# Mutating an antibody Fv against an unannotated Actinomycetes protein

The target was an unannotated protein from an Actinomycetes bacterium, possibly a single domain of it.

Target sequence: MDDSLVARVDLKADRKTRTLIVRSAHWEEQRPTDGVERLTAVVRDAAHWRGLENIVVEDWGDASRDLRRALG

Starting heavy (HC) and light (LC) chains, each numbered sequentially: VH: EVQLVESGGGLVQPGGSLRLSCAASGFTVSLDIMHWVRQAPGKGLEWVASILRVVGTTSYADSVKGRFTISADTSKNTAYLQMNSLRAEDTAVYYCARGDEVTMYGGGYYGDGDYWGQGTLVTVSS VL: DIQMTQSPSSLSASVGDRVTITCRASQSISNYLAWYQQKPGKAPKLLIYSASTLQSGVPSRFSGSRSGTDFTLTISSLQPEDFATYYCQQTYTGIQTFGQGTKVEIK

This is the structural model for those sequences.
Amino acid sequence: MDDSLVARVDLKADRKTRTLIVRSAHWEEQRPTDGVERLTAVVRDAAHWRGLENIVVEDWGDASRDLRRALG
Amino acid sequence: EVQLVESGGGLVQPGGSLRLSCAASGFTVSLDIMHWVRQAPGKGLEWVASILRVVGTTSYADSVKGRFTISADTSKNTAYLQMNSLRAEDTAVYYCARGDEVTMYGGGYYGDGDYWGQGTLVTVSS
Amino acid sequence: DIQMTQSPSSLSASVGDRVTITCRASQSISNYLAWYQQKPGKAPKLLIYSASTLQSGVPSRFSGSRSGTDFTLTISSLQPEDFATYYCQQTYTGIQTFGQGTKVEIK
Repeated sequence: MDDSLVARVDLKADRKTRTLIVRSAHWEEQRPTDGVERLTAVVRDAAHWRGLENIVVEDWGDASRDLRRALG
Repeated sequence: EVQLVESGGGLVQPGGSLRLSCAASGFTVSLDIMHWVRQAPGKGLEWVASILRVVGTTSYADSVKGRFTISADTSKNTAYLQMNSLRAEDTAVYYCARGDEVTMYGGGYYGDGDYWGQGTLVTVSS
Repeated sequence: DIQMTQSPSSLSASVGDRVTITCRASQSISNYLAWYQQKPGKAPKLLIYSASTLQSGVPSRFSGSRSGTDFTLTISSLQPEDFATYYCQQTYTGIQTFGQGTKVEIK
């Protein structure tokens, strides 16, 4: 099931601030046309499962700007 | 402070089964990736299995695939290792470990172990 | 499968020495490498993650670096409590391979 997620994303929970931190996000070799939409959904699901109210995207990786913009 | 406590080790005959438990206590951090790592007497560390508890995704070393099953209680900070068809070469101290940073890639989940338990000894002897 | 070749398998050193341990990955693993210290009869302890980031509570004499697929753990001035076995671990794939270990012994 490795072709459904074409990005590598490092995640950490900050329970004090109830925030899911996206430490980095990198596109692998081929980015699908809906790659940002799919990545955003995965990150939102991760936050939901951990009961985290906020998502913060740090500036490491070539997918991080797209992800931050899509999360809004 | 996170503490991990393994239990369920013991002496078992070849072909037998054991179930190991890894319970986290003092825990205020969400579910992350959990690992089982074993160390045979006088040998190095060997990764056995991992589970991302919130999603249930698992991975296994080739040496245990089909015989061992890692699982977790998603409502608790507990992971399990069901070990079936045990062999003498499975004799080891079994550690559980937890990482609070998770890498997602290719449908899989990966991480290091920043907290470790003290281990539980499994002896498989005829 | 990603193989981690750790060297040396053992070394002897004196207190105060600079010690260097190397792991080589069989393919690129970016910075997804951890270093652990293990003393006899005890669980491993995470020293460094993401190749070069020092784990909280670990003395600053420990450092990690990466050059391509070669990773280095350095102890700048060896202390008595540092005599132990050290392991690297790649965390780039789901099969999270350890190196074979490096035993650091008193000279």

Every structure and every effect described here was estimated by computation, and none was measured.

## HC L31S and V102I

Together, HC L31S and V102I had a large positive predicted effect. The starting Fv could not be placed confidently on the target, but this mutant could. The backbone of HC Ser31 hydrogen-bonded to target Arg50, while HC Ile102 paired backbones with target Leu11 and packed against target Trp49 and Arg50. Isoleucine's extra carbon may have filled that surface better, although the credit could not be divided between the mutations. This mutant became the template.

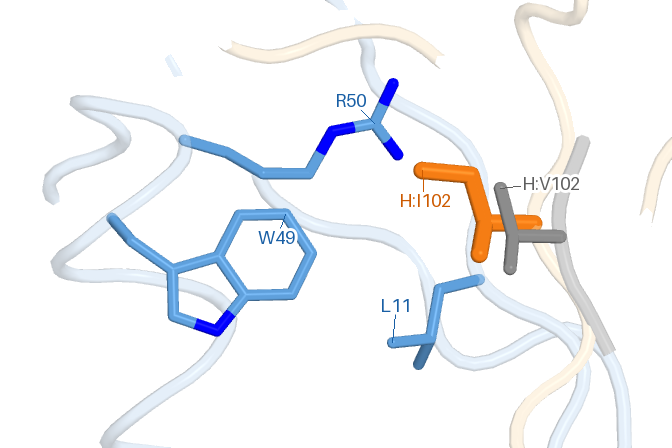
HC V102I is shown with target Leu11, Trp49 and Arg50, with the old side chain gray, the new one orange and target residues blue. Dashes in these pictures mark polar contacts in a single prediction; some don't hold up in repeat predictions, and the text doesn't count them.

## HC V55I and Y105Q

The predicted effect of HC V55I with Y105Q was strongly negative, so the template was kept. HC residue 55 lay against target Trp49 either way. HC Tyr105 had covered target Val6, Arg8 and Glu28; glutamine added hydrogen bonds to the latter two but lost Val6. New polar bonds may have been poor compensation for a broad aromatic surface.

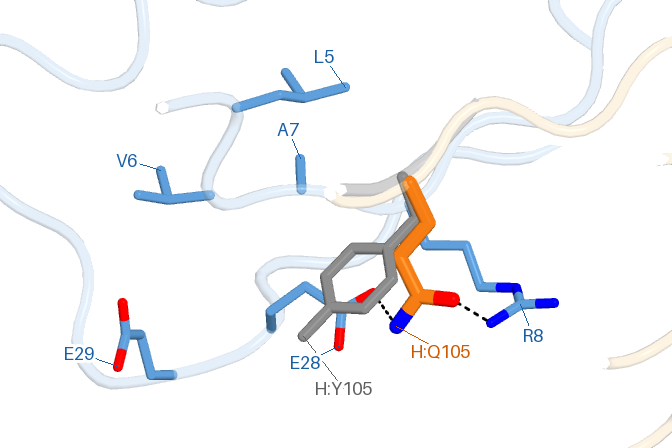
HC Y105Q appears among target residues including Val6, Arg8 and Glu28.

## HC F27Y and G106D

HC F27Y and G106D gave a large negative predicted effect and were dropped. HC residue 27 made no lasting contact in either form, and HC Asp106, like the glycine, only grazed the target's N-terminal segment. Farther away, HC Glu101 lost its salt bridge to target Arg23. Replacing a flexible glycine near acidic target Asp2 and Asp3 may have disturbed the CDR-H3 loop.

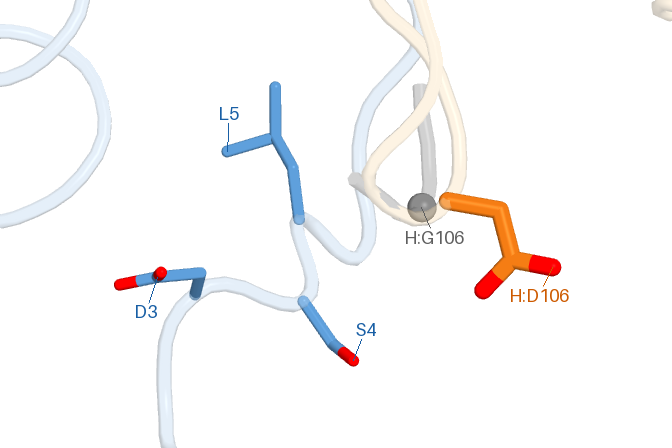
HC G106D is drawn beside target Asp3, Ser4 and Leu5.

## HC D100N and M104I

For HC D100N with M104I, the predicted effect was positive, and both entered the template. HC Asp100 had formed salt bridges with target Lys12 and Arg50. Asparagine gave these up but hydrogen-bonded to Arg50 and to the backbone of target Ala13, plausibly because an amide can donate as well as accept. HC Ile104 kept methionine's backbone pairing with target Val9 and its packing against target Val9, Leu11 and Val42, while losing target Met1 and Ala46. Either mutation could have driven the gain.

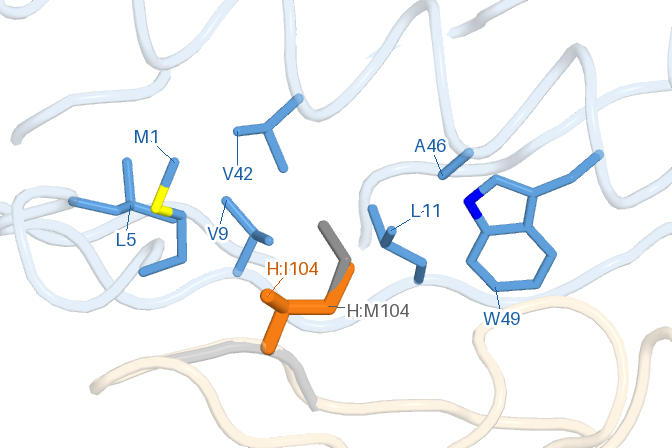
HC M104I is shown among target residues including Val9, Leu11, Val42 and Ala46.

## HC R98K and Y109G

Combining HC R98K and Y109G was strongly negative in the prediction, and neither was retained. HC Arg98 had sat near the like-charged target Arg15, and HC Tyr109 had only brushed target Trp49, yet the mutant had no reliable binding orientation. Those contacts did not explain the loss; one or both residues may have supported the shape of CDR-H3.

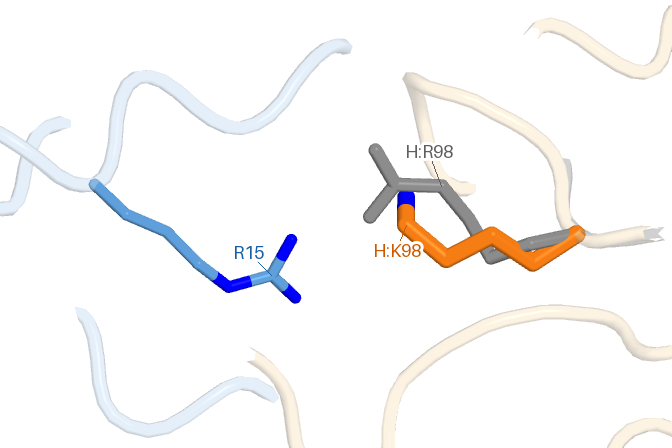
HC R98K is overlaid on the template's pose near target Arg15.

## HC G99N and LC Y32E

A large negative predicted effect followed HC G99N and LC Y32E, leaving the template unchanged. LC Tyr32 had packed against and hydrogen-bonded to target Arg8 and Asp10. Glutamate exchanged all this for a salt bridge to target Lys12, possibly a poor trade. HC Asn99 remained marginal to target Arg50, but neighbouring HC Asn100 and Glu101 lost contacts, suggesting a disturbed loop.

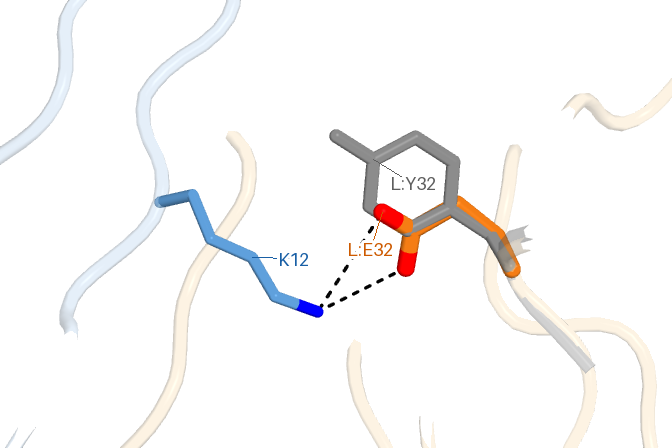
LC Y32E appears with target Lys12, with the template laid onto the mutant's pose.

## HC G99K and G107A

The mutant carrying HC G99K and G107A showed a strongly negative predicted effect and was discarded. HC Gly99 had lightly touched target Arg50, and HC Gly107 target Asp2 and Asp3. Lysine found no steady partner, alanine skimmed target Ser4, and the Fv shifted on the target. The glycines may have mattered for the tight spaces or backbone angles they allowed.

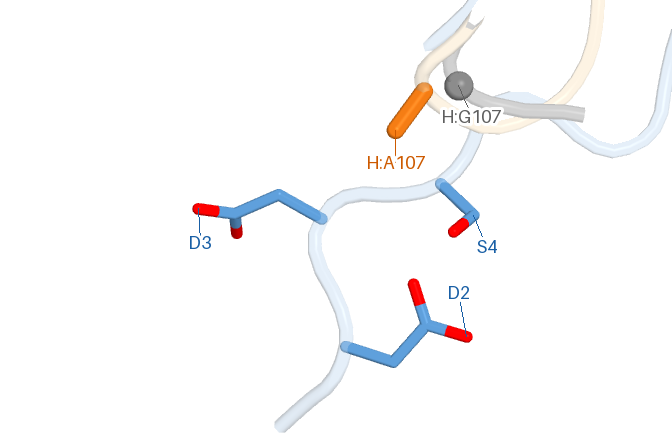
HC G107A is drawn with target Asp2, Asp3 and Ser4.

## HC D32E and LC T53S

With HC D32E and LC T53S, the predicted effect was strongly negative, and the template stood. HC Glu32 preserved the salt bridges to target Arg15 and Arg50, and LC Ser53 gained a hydrogen bond to target Arg23. However, HC Ser31 lost its bond to Arg50, and HC Asn100 its bond to target Ala13. The longer acid may have kept its partners at its neighbours' expense.

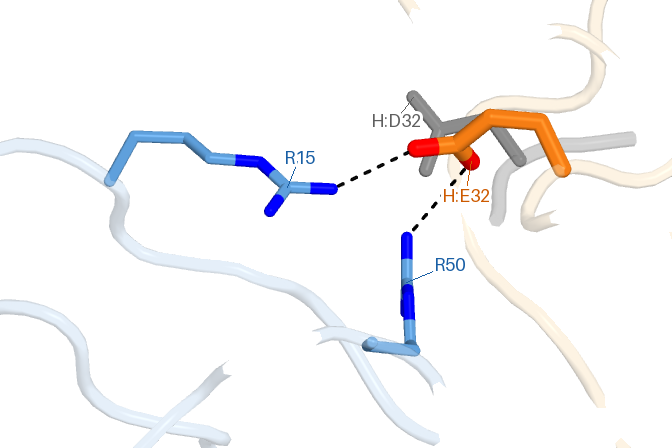
HC D32E is shown with target Arg15 and Arg50.

## LC T53V and Y92A

LC T53V and Y92A had an essentially neutral predicted effect and were not carried forward. LC Val53 grazed target Arg23 as threonine had, while LC Ala92 lost tyrosine's faint contact with target Arg8. Both side chains appeared peripheral in this template.

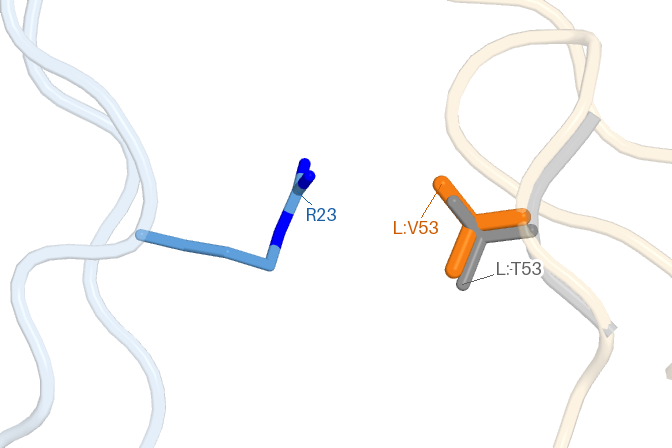
LC T53V appears beside target Arg23.

## HC D32M and Y109K

The prediction for HC D32M with Y109K was strongly negative, so both were set aside. No dependable complex emerged. Methionine could not replace the salt bridges from HC Asp32 to target Arg15 and Arg50, which offered one explanation. However, the earlier mutant lacking HC Tyr109 had also lost its placement, so the missing tyrosine was another candidate.

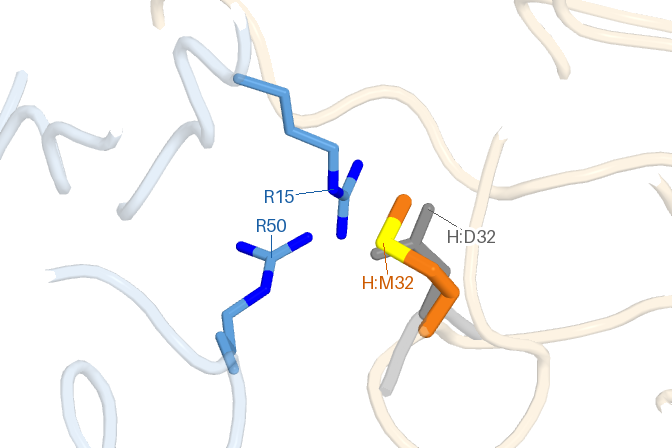
HC D32M is superimposed on the template's pose beside target Arg15 and Arg50.

## HC I33L and D112R

HC I33L and D112R produced a positive predicted effect, and this mutant became the template. Neither original residue had steadily contacted the target, nor did HC Leu33, while HC Arg112 brought a like charge near target Arg23. Elsewhere, the backbone of LC Tyr92 gained a hydrogen bond to target Arg8, but other contacts disappeared, including the bond from LC Tyr49 to target Lys12. The contacts did not readily explain the improvement.

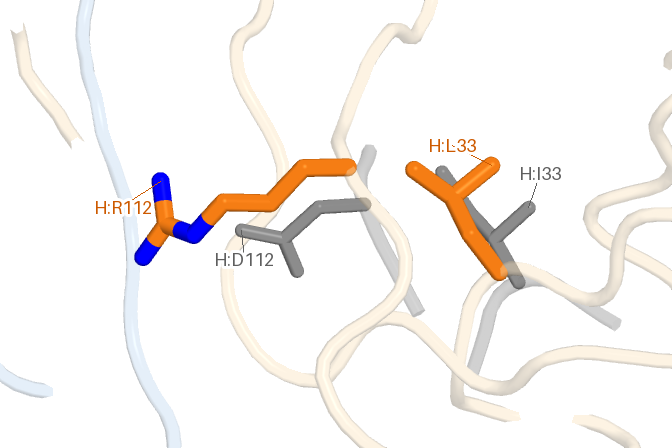
HC D112R and I33L are shown with no target residue near enough to draw.

## HC E101Y and G106R

Introducing HC E101Y and G106R had a negative predicted effect, and the template was retained. HC Tyr101 removed an acid from beside target Asp10 and still lay against target Arg23, but forfeited the salt bridge to it. HC Arg106 kept the backbone bond that glycine made to target Leu5 in this template and added a salt bridge to target Glu29. The weakened network around Arg23, which also lost LC Tyr49 and Ser50, may have outweighed that addition.

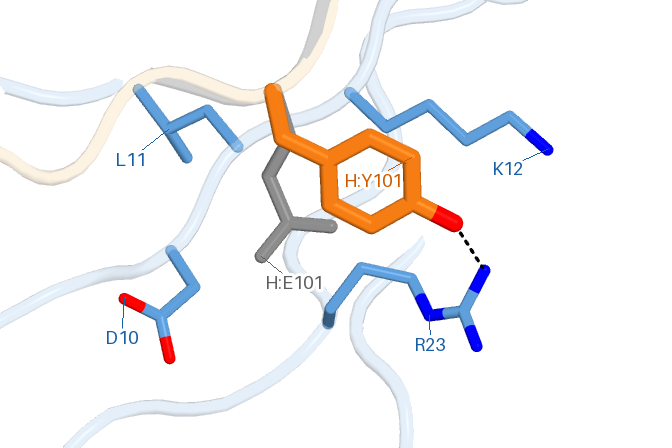
HC E101Y is drawn with target Asp10, Leu11, Lys12 and Arg23.

## HC V54I and N100T

For HC V54I and N100T, the predicted effect was large and negative; neither was kept. HC residue 54 rested on target Trp49 before and after. HC Thr100 bonded to target Ala13 through its own backbone but lacked asparagine's packing there, and HC Ser31 stopped packing against target Arg50. Threonine's branching near the backbone may have fitted poorly, though the bulkier HC Ile54 could also have contributed.

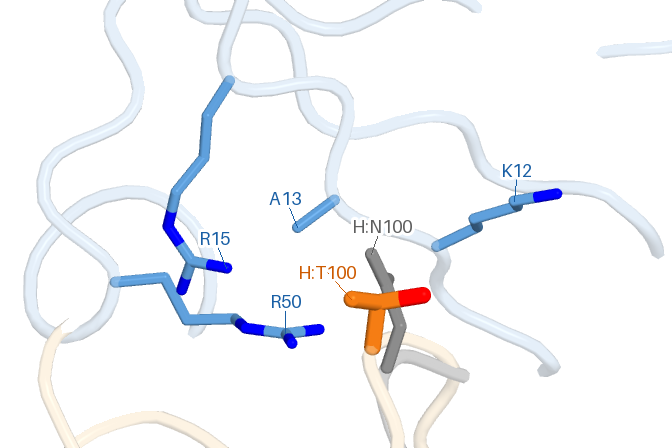
HC N100T appears with target Lys12, Ala13, Arg15 and Arg50.

## HC L52Y and G99Q

HC L52Y with G99Q came out strongly negative in the prediction and left the template as it was. HC Leu52 had packed against target Trp49, whereas tyrosine merely skimmed target Arg50, and HC Val55 lost Trp49 too. The larger ring may have disrupted this aliphatic cluster. HC Gln99, meanwhile, lost glycine's slight contact with Arg50 and found no replacement.

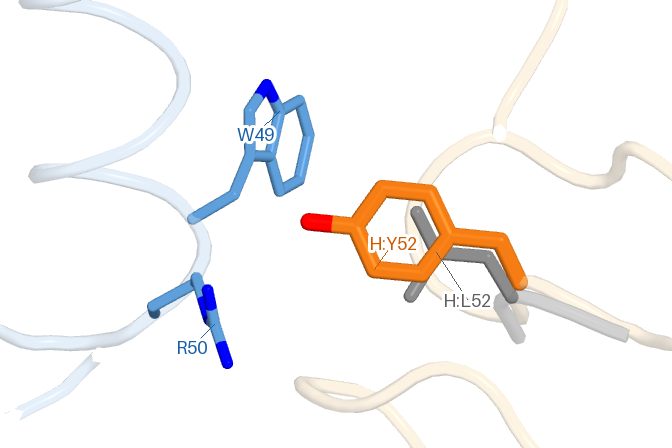
HC L52Y is shown near target Trp49 and Arg50.

## HC S31L and I102E

The predicted effect of HC S31L and I102E was strongly negative, and they were rejected. The mutant could not be confidently positioned. In the template, HC Ser31 had hydrogen-bonded to target Arg15 and Arg50, and HC Ile102 had packed against target Trp49 and Arg50. Leucine removed a small polar side chain, and glutamate put charge where a hydrophobic group had sat. Either could have been responsible.

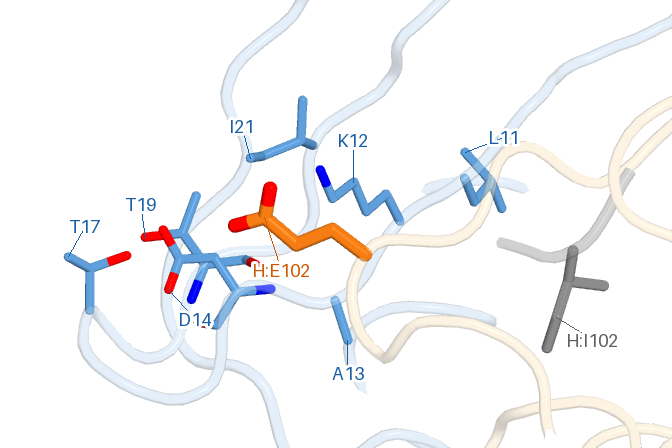
HC I102E is laid onto the template's pose near target residues including Leu11, Lys12 and Ala13.

## The best design and what the predictions favored

The best design carried HC L31S, I33L, D100N, V102I, M104I and D112R, with a large positive predicted effect relative to the start.

Its sequence: VH: EVQLVESGGGLVQPGGSLRLSCAASGFTVSSDLMHWVRQAPGKGLEWVASILRVVGTTSYADSVKGRFTISADTSKNTAYLQMNSLRAEDTAVYYCARGNEITIYGGGYYGRGDYWGQGTLVTVSS VL: DIQMTQSPSSLSASVGDRVTITCRASQSISNYLAWYQQKPGKAPKLLIYSASTLQSGVPSRFSGSRSGTDFTLTISSLQPEDFATYYCQQTYTGIQTFGQGTKVEIK

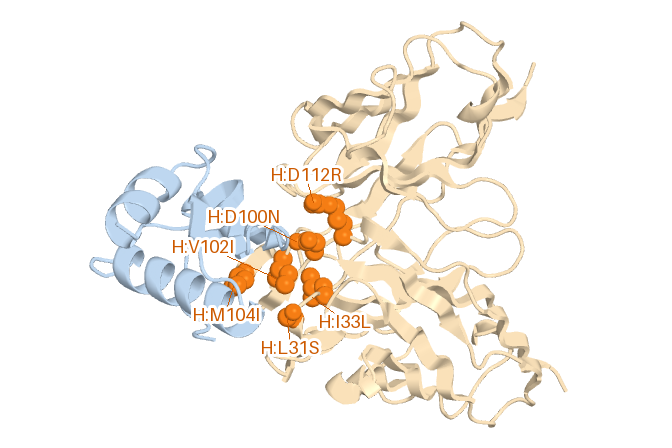
The whole final complex is shown with the target pale blue, the binder pale orange and side chains that differ from the start as orange spheres.

Because mutations came in pairs, preferences at single positions remained inferences. The predictions favored a CDR-H3 that paired its backbone with target Leu11, Val9 and Leu5 through HC Ile102, Ile104 and Gly106. They favored hydrophobic side chains at HC 102 and 104, asparagine at HC 100, and tyrosines at HC 105 and LC 32 against target Arg8. Target Trp49 suited aliphatic partners at HC 52, 54 and 55. Target Arg15 and Arg50 suited a small polar residue at HC 31 and a short acid at HC 32, while target Arg23 suited HC Glu101, supported by LC Tyr49 and Ser50.

The predictions disfavored mutants that put charge at HC 102, enlarged HC 52, or replaced HC Gly99, Gly106, Gly107 or Tyr109, however modest their contacts looked. Overall, they favored preserving the loop's fit and packing over adding an isolated salt bridge or hydrogen bond.